Client: My target is a bacterial DUF4440 domain-containing protein. The site is a largely helical surface, rich in charged residues and bordered by loops.

Target sequence: MSESFSLPTEPEGVVASLVERFNSGEVSAMMALYEPDAVMIAKDGRTVTDHAEIAALLERDLKYGLPLEAKARHVFVAGDIAQIVLDWSIDGTGPDGEHVHLGGSASDVARRGADGLWRYVIDNALGTAVRQPA

Starting minibinder, 85 residues: EVRIRKLPNESALSLFLVVPKDKLPEYKKEAKKMAEEYFEEYKKEKGKDGKLKGNMNIYEFTDDDIPKGYVEVVVRIDIKEEEEN

Backbone model:
């Protein structure tokens, strides 16, 4: 039986949903929080539209088996659109004994669907620290 | 030495390697073989030979978390149950 997480009914619930899905260790749980047309912004500024590649990017952070800490700093709502500014970190000792220190301030966009549930549309984990493509 | 890590999920199998940049083509070839073997073993373990199809994608990442002169290679096989008939 695969784990199932409810989608948030309020925009303020998106970060908590992200955290619980990440901490399940299952990339499919995280992908279920994304709209089918959602994009992720890679560290080099590239817009990633391929969901297989988005999953691979998420797995690079999941592979350590360490918890995600995240806290929404701001949730700005305009109708069915929410801009979410959050601080996140993954910190600890990985499975091979490596020291892991990942984190940033994300600038994300979520949207309320026709079903009243909120999903990611843009996942920009580095926010203003993201770099332009060469 | 190359560090290798596997991450099996219900919908995909992923293999992670951090390798020297100057040996990247060699290691990508090895990683593909390893991923194919991993998928074949997964199919046998699940008792679903012939019902599961895999779509392989290979990604290369360089960022602040990867040591200079190295690349992280991710080989991801997306697993689907084949449609009957």
């Amino acid at each position: 039986m695969s784990e199932s997480f409810s989608l948030p009914t309020e925009p303020e619930g998106v970060v908590a949903s992200l955290v619980e899905r990440f901490n399940s260790g299952e990339v499919s749980a995280m992908m279920a929080l994304y709209e089918p047309d959602a994009v992720m912004i890679a560290k080099d500024g590239r817009t990633v539209t391929d969901h297989a590649e988005i999953a691979a990017l998420l797995e690079r952070d999941l592979k350590y088996g360490l918890p995600l800490e995240a806290k929404a700093r701001h949730v700005f709502v305009a109708g069915d659109i929410a801009q979410i500014v959050l601080d996140w970190s993954i910190d600890g000792t990985g499975p091979d004994g490596e020291h892991v220190h990942l984190g940033g301030s994300a600038s994300d966009v979520a949207r309320r669907g026709a079903d009243g549930l909120w999903r990611y549309v843009i996942d920009n984990a580095l926010g203003t620290a993201v770099r332009q493509p060469a | 030495e190359v560090r290798i890590r596997k991450l099996p999920n219900e919908s995909a199998l992923s293999l992670f390697l951090v390798v020297p940049k100057d040996k990247l083509p060699e290691y990508k070839k090895e990683a593909k073989k390893m991923a194919e073997e991993y998928f074949e073993e997964y199919k046998k373990e699940k008792g679903k030979d012939g019902k599961l199809k895999g779509n392989m994608n290979i990604y290369e990442f360089t960022d602040d978390d990867i040591p200079k002169g190295y690349v992280e290679v991710v080989v991801r096989i997306d697993i689907k149950e084949e449609e009957e008939n």

How do they meet?

Consultant: Every structure and binding effect here is a computer prediction, not a measurement. The binder lays its strands against the target's helical stretch from A52 to K63, touching it with the aromatic rings of F16, Y59 and F61. Salt bridges surround them: binder R76 to target E59, binder E72 to target R60 and K63, and binder D63 to target R60.

Client: If we introduce R3P, E10P and F61Y, should we expect the binder to improve?

Consultant: No, expect a steep decline, so the start remains the running best. Proline cannot keep binder R3's salt bridge to target D96, and tyrosine adds a hydroxyl where binder F61 meets target L57 and R60. Either could hurt, but the variant has no reliable bound arrangement to inspect.

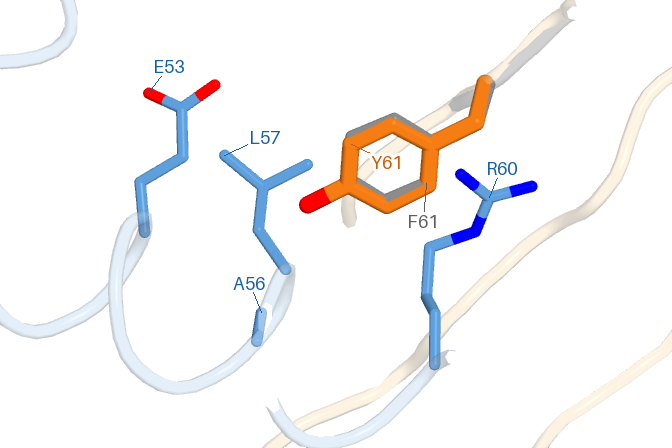
F61Y overlaid on the earlier pose, with the old side chain gray, the new one orange, and target residues including L57 and R60 blue. Here and below, any dashes link polar atoms that lie close in one sampled model; some don't hold up in repeat predictions, and the text doesn't count them.

Client: Can you tell me whether R3H, S14N and F61Q damage the interface?

Consultant: Yes, predicted binding suffers. The edits alter the binder's links to target D96, E59, L57 and R60. Glutamine may be a poor substitute for an aromatic ring, though the new contacts are uncertain.

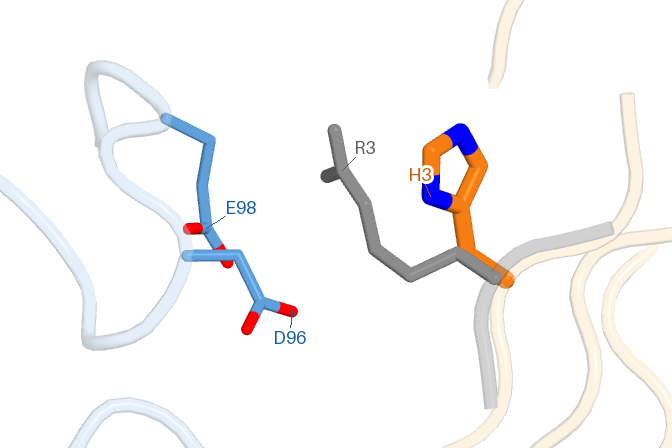
R3H on the earlier pose, near target D96 and E98.

Client: How would you characterise the impact of F16I, E72Y and V74W on the bound state?

Consultant: It is predicted to be greatly destabilised. The binder gives up a ring lying across target E59, R60 and K63, and an acid paired with the latter two, while gaining bulk nearby. No dependable placement emerges to separate these effects.

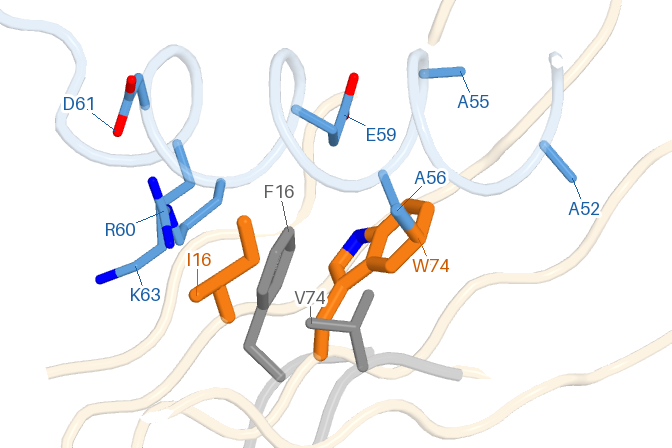
F16I and V74W with target A56, E59, R60 and K63.

Client: Do N9K, E10I and M34K compromise recognition of the target?

Consultant: Yes, predicted recognition is badly compromised. Binder N9 and E10 only graze the region around target E26, and binder M34 makes no lasting contact, so the interface does not explain this loss.

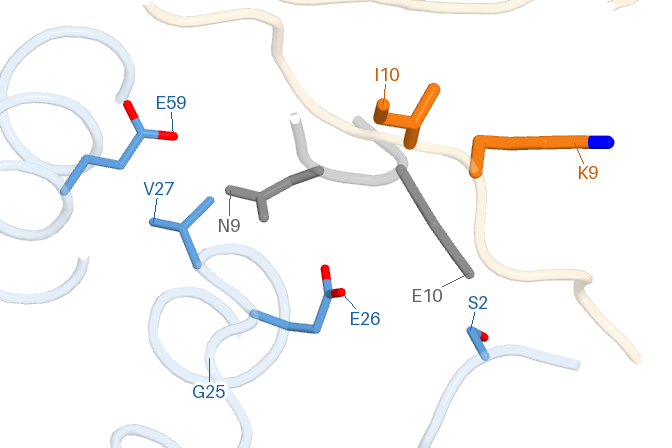
N9K and E10I on the earlier pose, near target G25, E26 and V27.

Client: Consider R5E, N9K and R76V. Do they raise, lower or preserve binding?

Consultant: They lower predicted binding sharply. Valine cannot form binder R76's salt bridge with target E59, and R5E reverses a charge beside target K63 and P95. Both are plausible causes, with the new geometry unresolved.

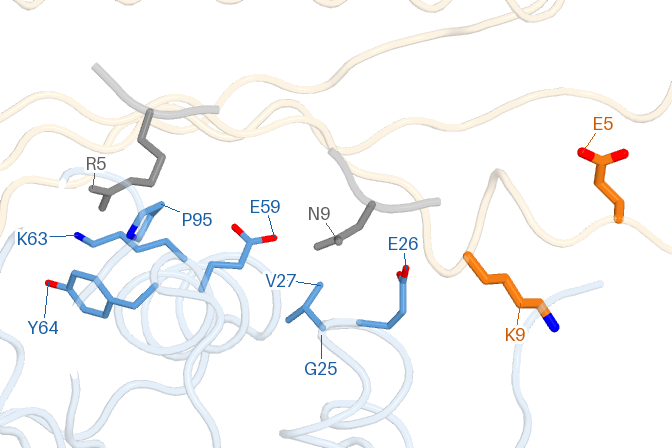
R5E and N9K on the earlier pose, near target E26, K63 and P95.

Client: With F16D, F61W and R76K, should we expect improvement?

Consultant: No, expect a large decline. F16D replaces a binder ring with an acid next to target E59, perhaps causing repulsion, but the other edits also disturb existing contacts.

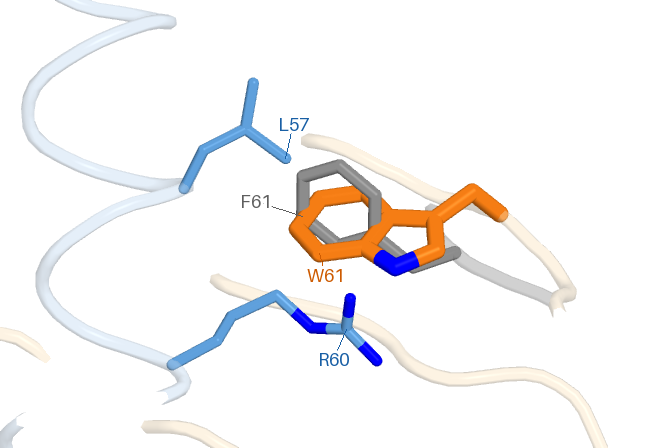
F61W on the earlier pose, near target L57 and R60.

Client: Would R5M, Y59S and R76A damage the interface?

Consultant: Yes, binding is expected to suffer heavily. Serine is probably too small to cover target A52, E53 and A56 as binder Y59 does, and alanine offers target E59 no charge. R5M may contribute too.

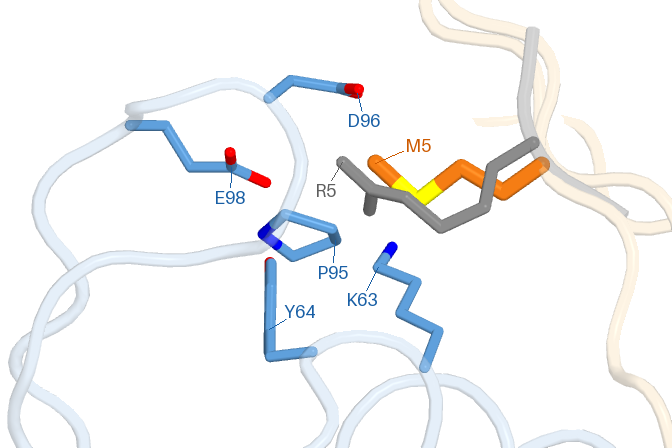
R5M on the earlier pose, near target K63 and P95.

Client: What impact does D65Q have on the bound state?

Consultant: The modelled bound state is stabilised, and this becomes the running best. Binder D65's salt bridge to target K43 gives way to hydrogen bonds with target K43 and D61, plus contact with L102. A longer, neutral amide probably suits this mixed-charge patch because it both donates and accepts hydrogen bonds. Elsewhere, binder Y59 gains a hydrogen bond to target D50 and binder R76 reaches target A55, while binder R3 loses its bridge to target D96.

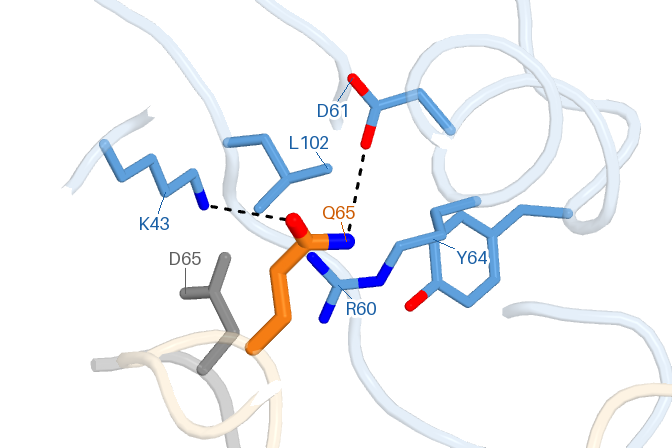
D65Q with target K43, D61 and L102.

Client: With Q65 carried forward, do R3K, E10P and F61Y compromise recognition?

Consultant: Yes, severely, in the prediction. Lysine retains the charge binder R3 now offers target E98, so suspicion falls more on proline's backbone restriction or the hydroxyl near target L57. Neither is isolated.

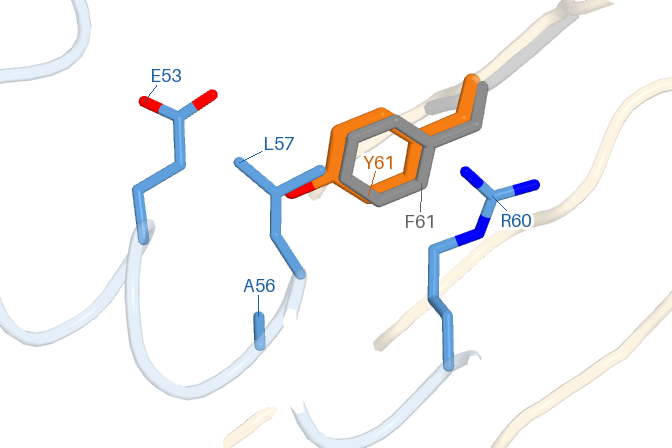
F61Y on the earlier pose, near target A56, L57 and R60.

Client: Take F61N, E72L and D78E. Is binding raised, lowered or preserved?

Consultant: Predicted binding is much lower. Binder F61 and E72 both engage target R60, so removing ring and acid together may leave it poorly partnered. Binder D78 only brushes target A52.

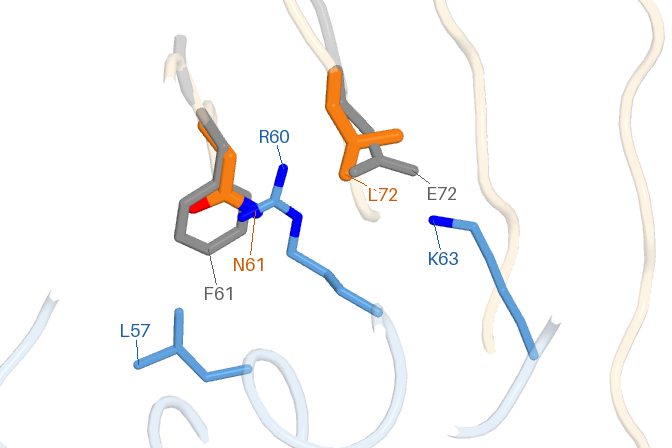
F61N and E72L on the earlier pose, near target L57, R60 and K63.

Client: If we introduce N9R alone, should the binder improve?

Consultant: No, expect a major decline. In the running best, binder N9 hydrogen-bonds to target E59. Arginine looks chemically suitable for that acid, yet no convincing complex results, and the contacts do not say why.

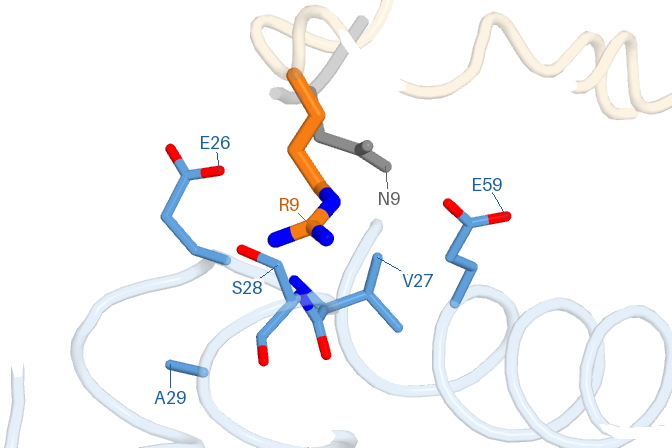
N9R on the earlier pose, near target E26, V27 and E59.

Client: Can you say whether V74W damages the interface?

Consultant: Yes, computed binding suffers greatly. Binder V74 sits just within reach of target A56 and R60. The gap is probably too tight for tryptophan, so light contact need not mean spare room.

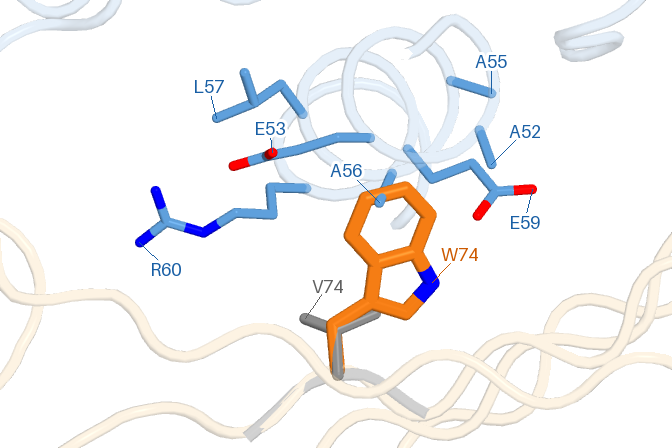
V74W on the earlier pose, near target A56 and R60.

Client: How do E10S, Y59H and D78M affect the bound state?

Consultant: Expect it to be strongly destabilised. Binder Y59 covers target A52, E53 and A56, and the smaller, more polar histidine may do that poorly. The accompanying edits prevent firm blame.

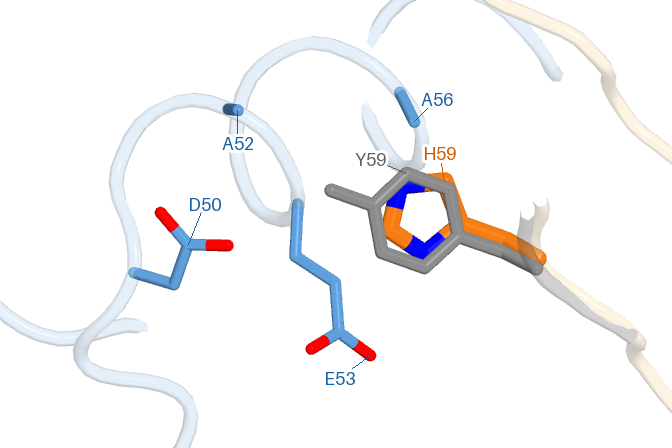
Y59H on the earlier pose, near target D50, A52, E53 and A56.

Client: Is recognition compromised by S14N, N57S and F61Y?

Consultant: Yes, predicted recognition falls steeply. S14N may disrupt the binder's hydrogen bond to target E59. F61Y again accompanies a loss, suggesting its hydroxyl is unwelcome, although it comes with other edits each time.

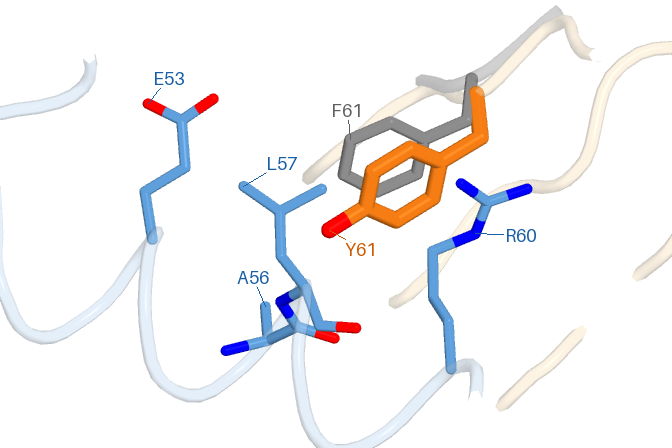
F61Y on the earlier pose, near target E53, L57 and R60.

Client: Consider R3I, N9D and Q65D. Which way does binding go?

Consultant: It is predicted to drop a long way. R3I removes the binder's charge pairing with target E98, N9D puts an acid by target E59, and Q65D undoes the earlier gain. All could contribute.

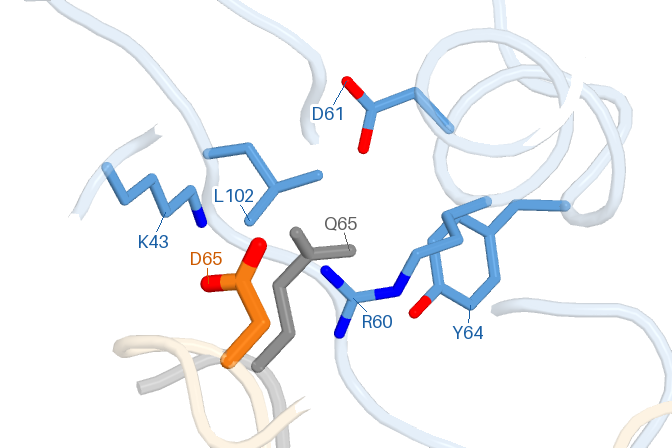
Q65D on the earlier pose, near target K43, D61 and L102.

Client: Should we expect improvement from R3I, R5K and Q65D?

Consultant: No, expect a severe decline. This step repeats R3I and Q65D, so a loss does not require N9D. It also shortens binder R5, which rests against target P95. The new contacts cannot be trusted.

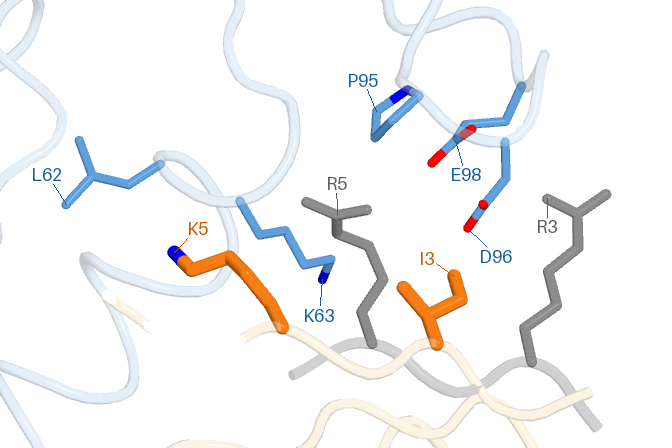
R5K and R3I on the earlier pose, near target P95, D96 and E98.

Client: Could you tell me whether N9R, S11N and R76Y damage the interface?

Consultant: No, predicted binding benefits greatly, and all three enter the running best. Binder Y76 lies against target A52 and A55, giving up arginine's salt bridge to target E59. Binder R9 now supplies that bridge, where asparagine made a hydrogen bond, and also bonds to the backbone of target G25. Binder L7 and S14 lose contact with target E59, and binder position 11 has no stable partner before or after.

Since N9R alone fares badly, my inference is that arginines at binder positions 9 and 76 compete for the same acid, and tyrosine relieves this. The separate roles of R76Y and S11N remain untested.

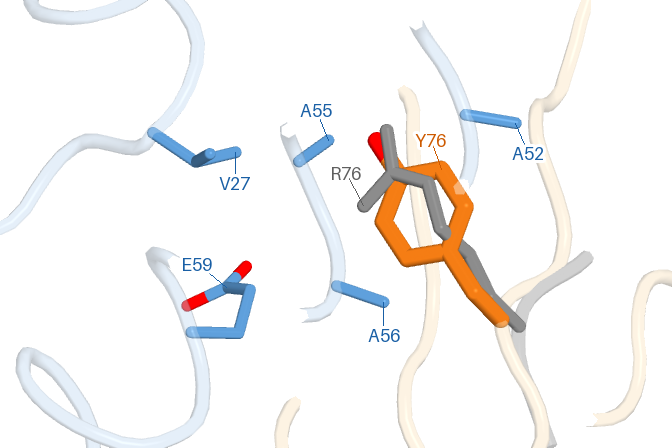
R76Y with target A52, A55 and E59.

Client: How would you characterise the bound state after K29E, M34I and Y59F?

Consultant: It is predicted to be stabilised, and these edits are kept. Binder F59 still covers target A52, E53 and A56, without tyrosine's hydrogen bonds to target D50 and the E53 backbone. The ring therefore seems to matter more than the hydroxyl. Binder helix positions 29 and 34 have no persistent target contact but could act through the fold, so the gain belongs to the set.

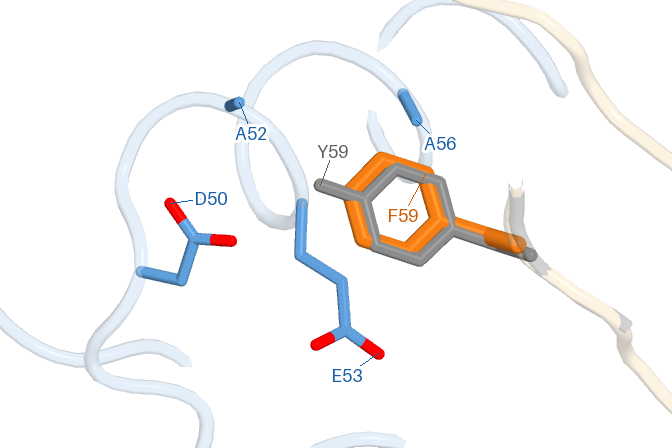
Y59F with target D50, A52, E53 and A56.

Client: Do E10Q, F59R and D63W compromise recognition?

Consultant: Yes, predicted recognition is far poorer, and the edits are dropped. F59R puts a charge against the target's alanines, and D63W removes a salt bridge to target R60. These changes may outweigh any relief of repulsion between binder E10 and target E26.

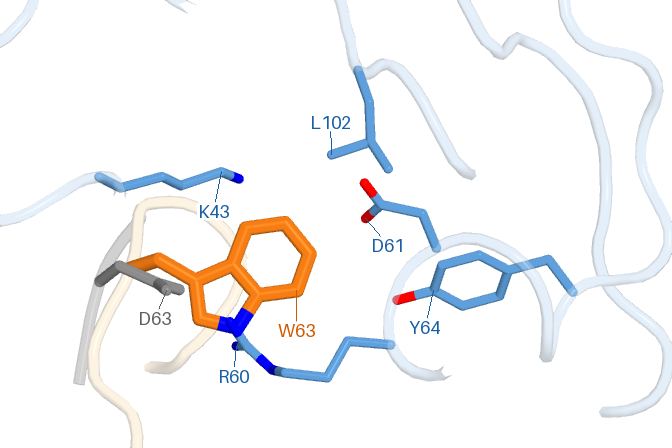
D63W on the earlier pose, near target K43 and R60.

Client: Which design is best overall?

Consultant: The one carrying N9R, S11N, K29E, M34I, Y59F, D65Q and R76Y. It is predicted to bind far better than the start, with a confidently modelled interface.

Final sequence: EVRIRKLPRENALSLFLVVPKDKLPEYKEEAKKIAEEYFEEYKKEKGKDGKLKGNMNIFEFTDDQIPKGYVEVVVYIDIKEEEEN

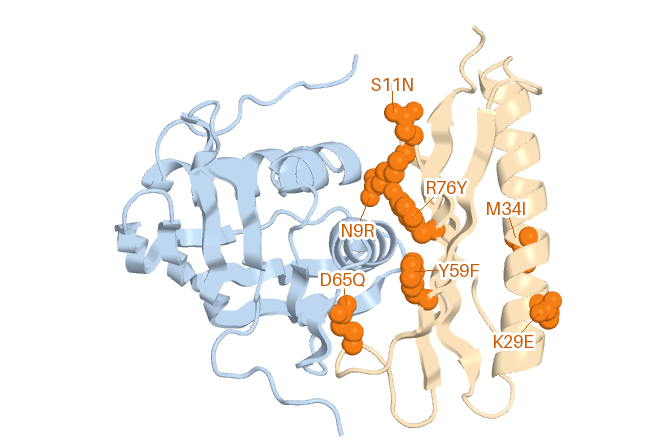
The final complex, with the target pale blue, the binder pale orange, and side chains that differ from the start as orange spheres.

Client: What does this target want from a binder?

Consultant: The predictions favour aromatic rings along the target's helix: phenylalanines at binder positions 16, 59 and 61, and tyrosine at 76 over target A52 and A55. Around them, they favour matched charges. Binder R9 pairs with target E59, binder R5 with target D96 and E98, and binder D63, D64 and E72 with the basic group of target K43, R60 and K63. Binder position 65 does better with glutamine than aspartate, and 74 with compact valine than tryptophan.

They disfavour arginine at binder position 9 while R76 remains. Less certainly, because those edits come in groups, they also argue against replacing F61, putting small or charged residues in place of the binder's other interface rings, or removing the acids that face target R60.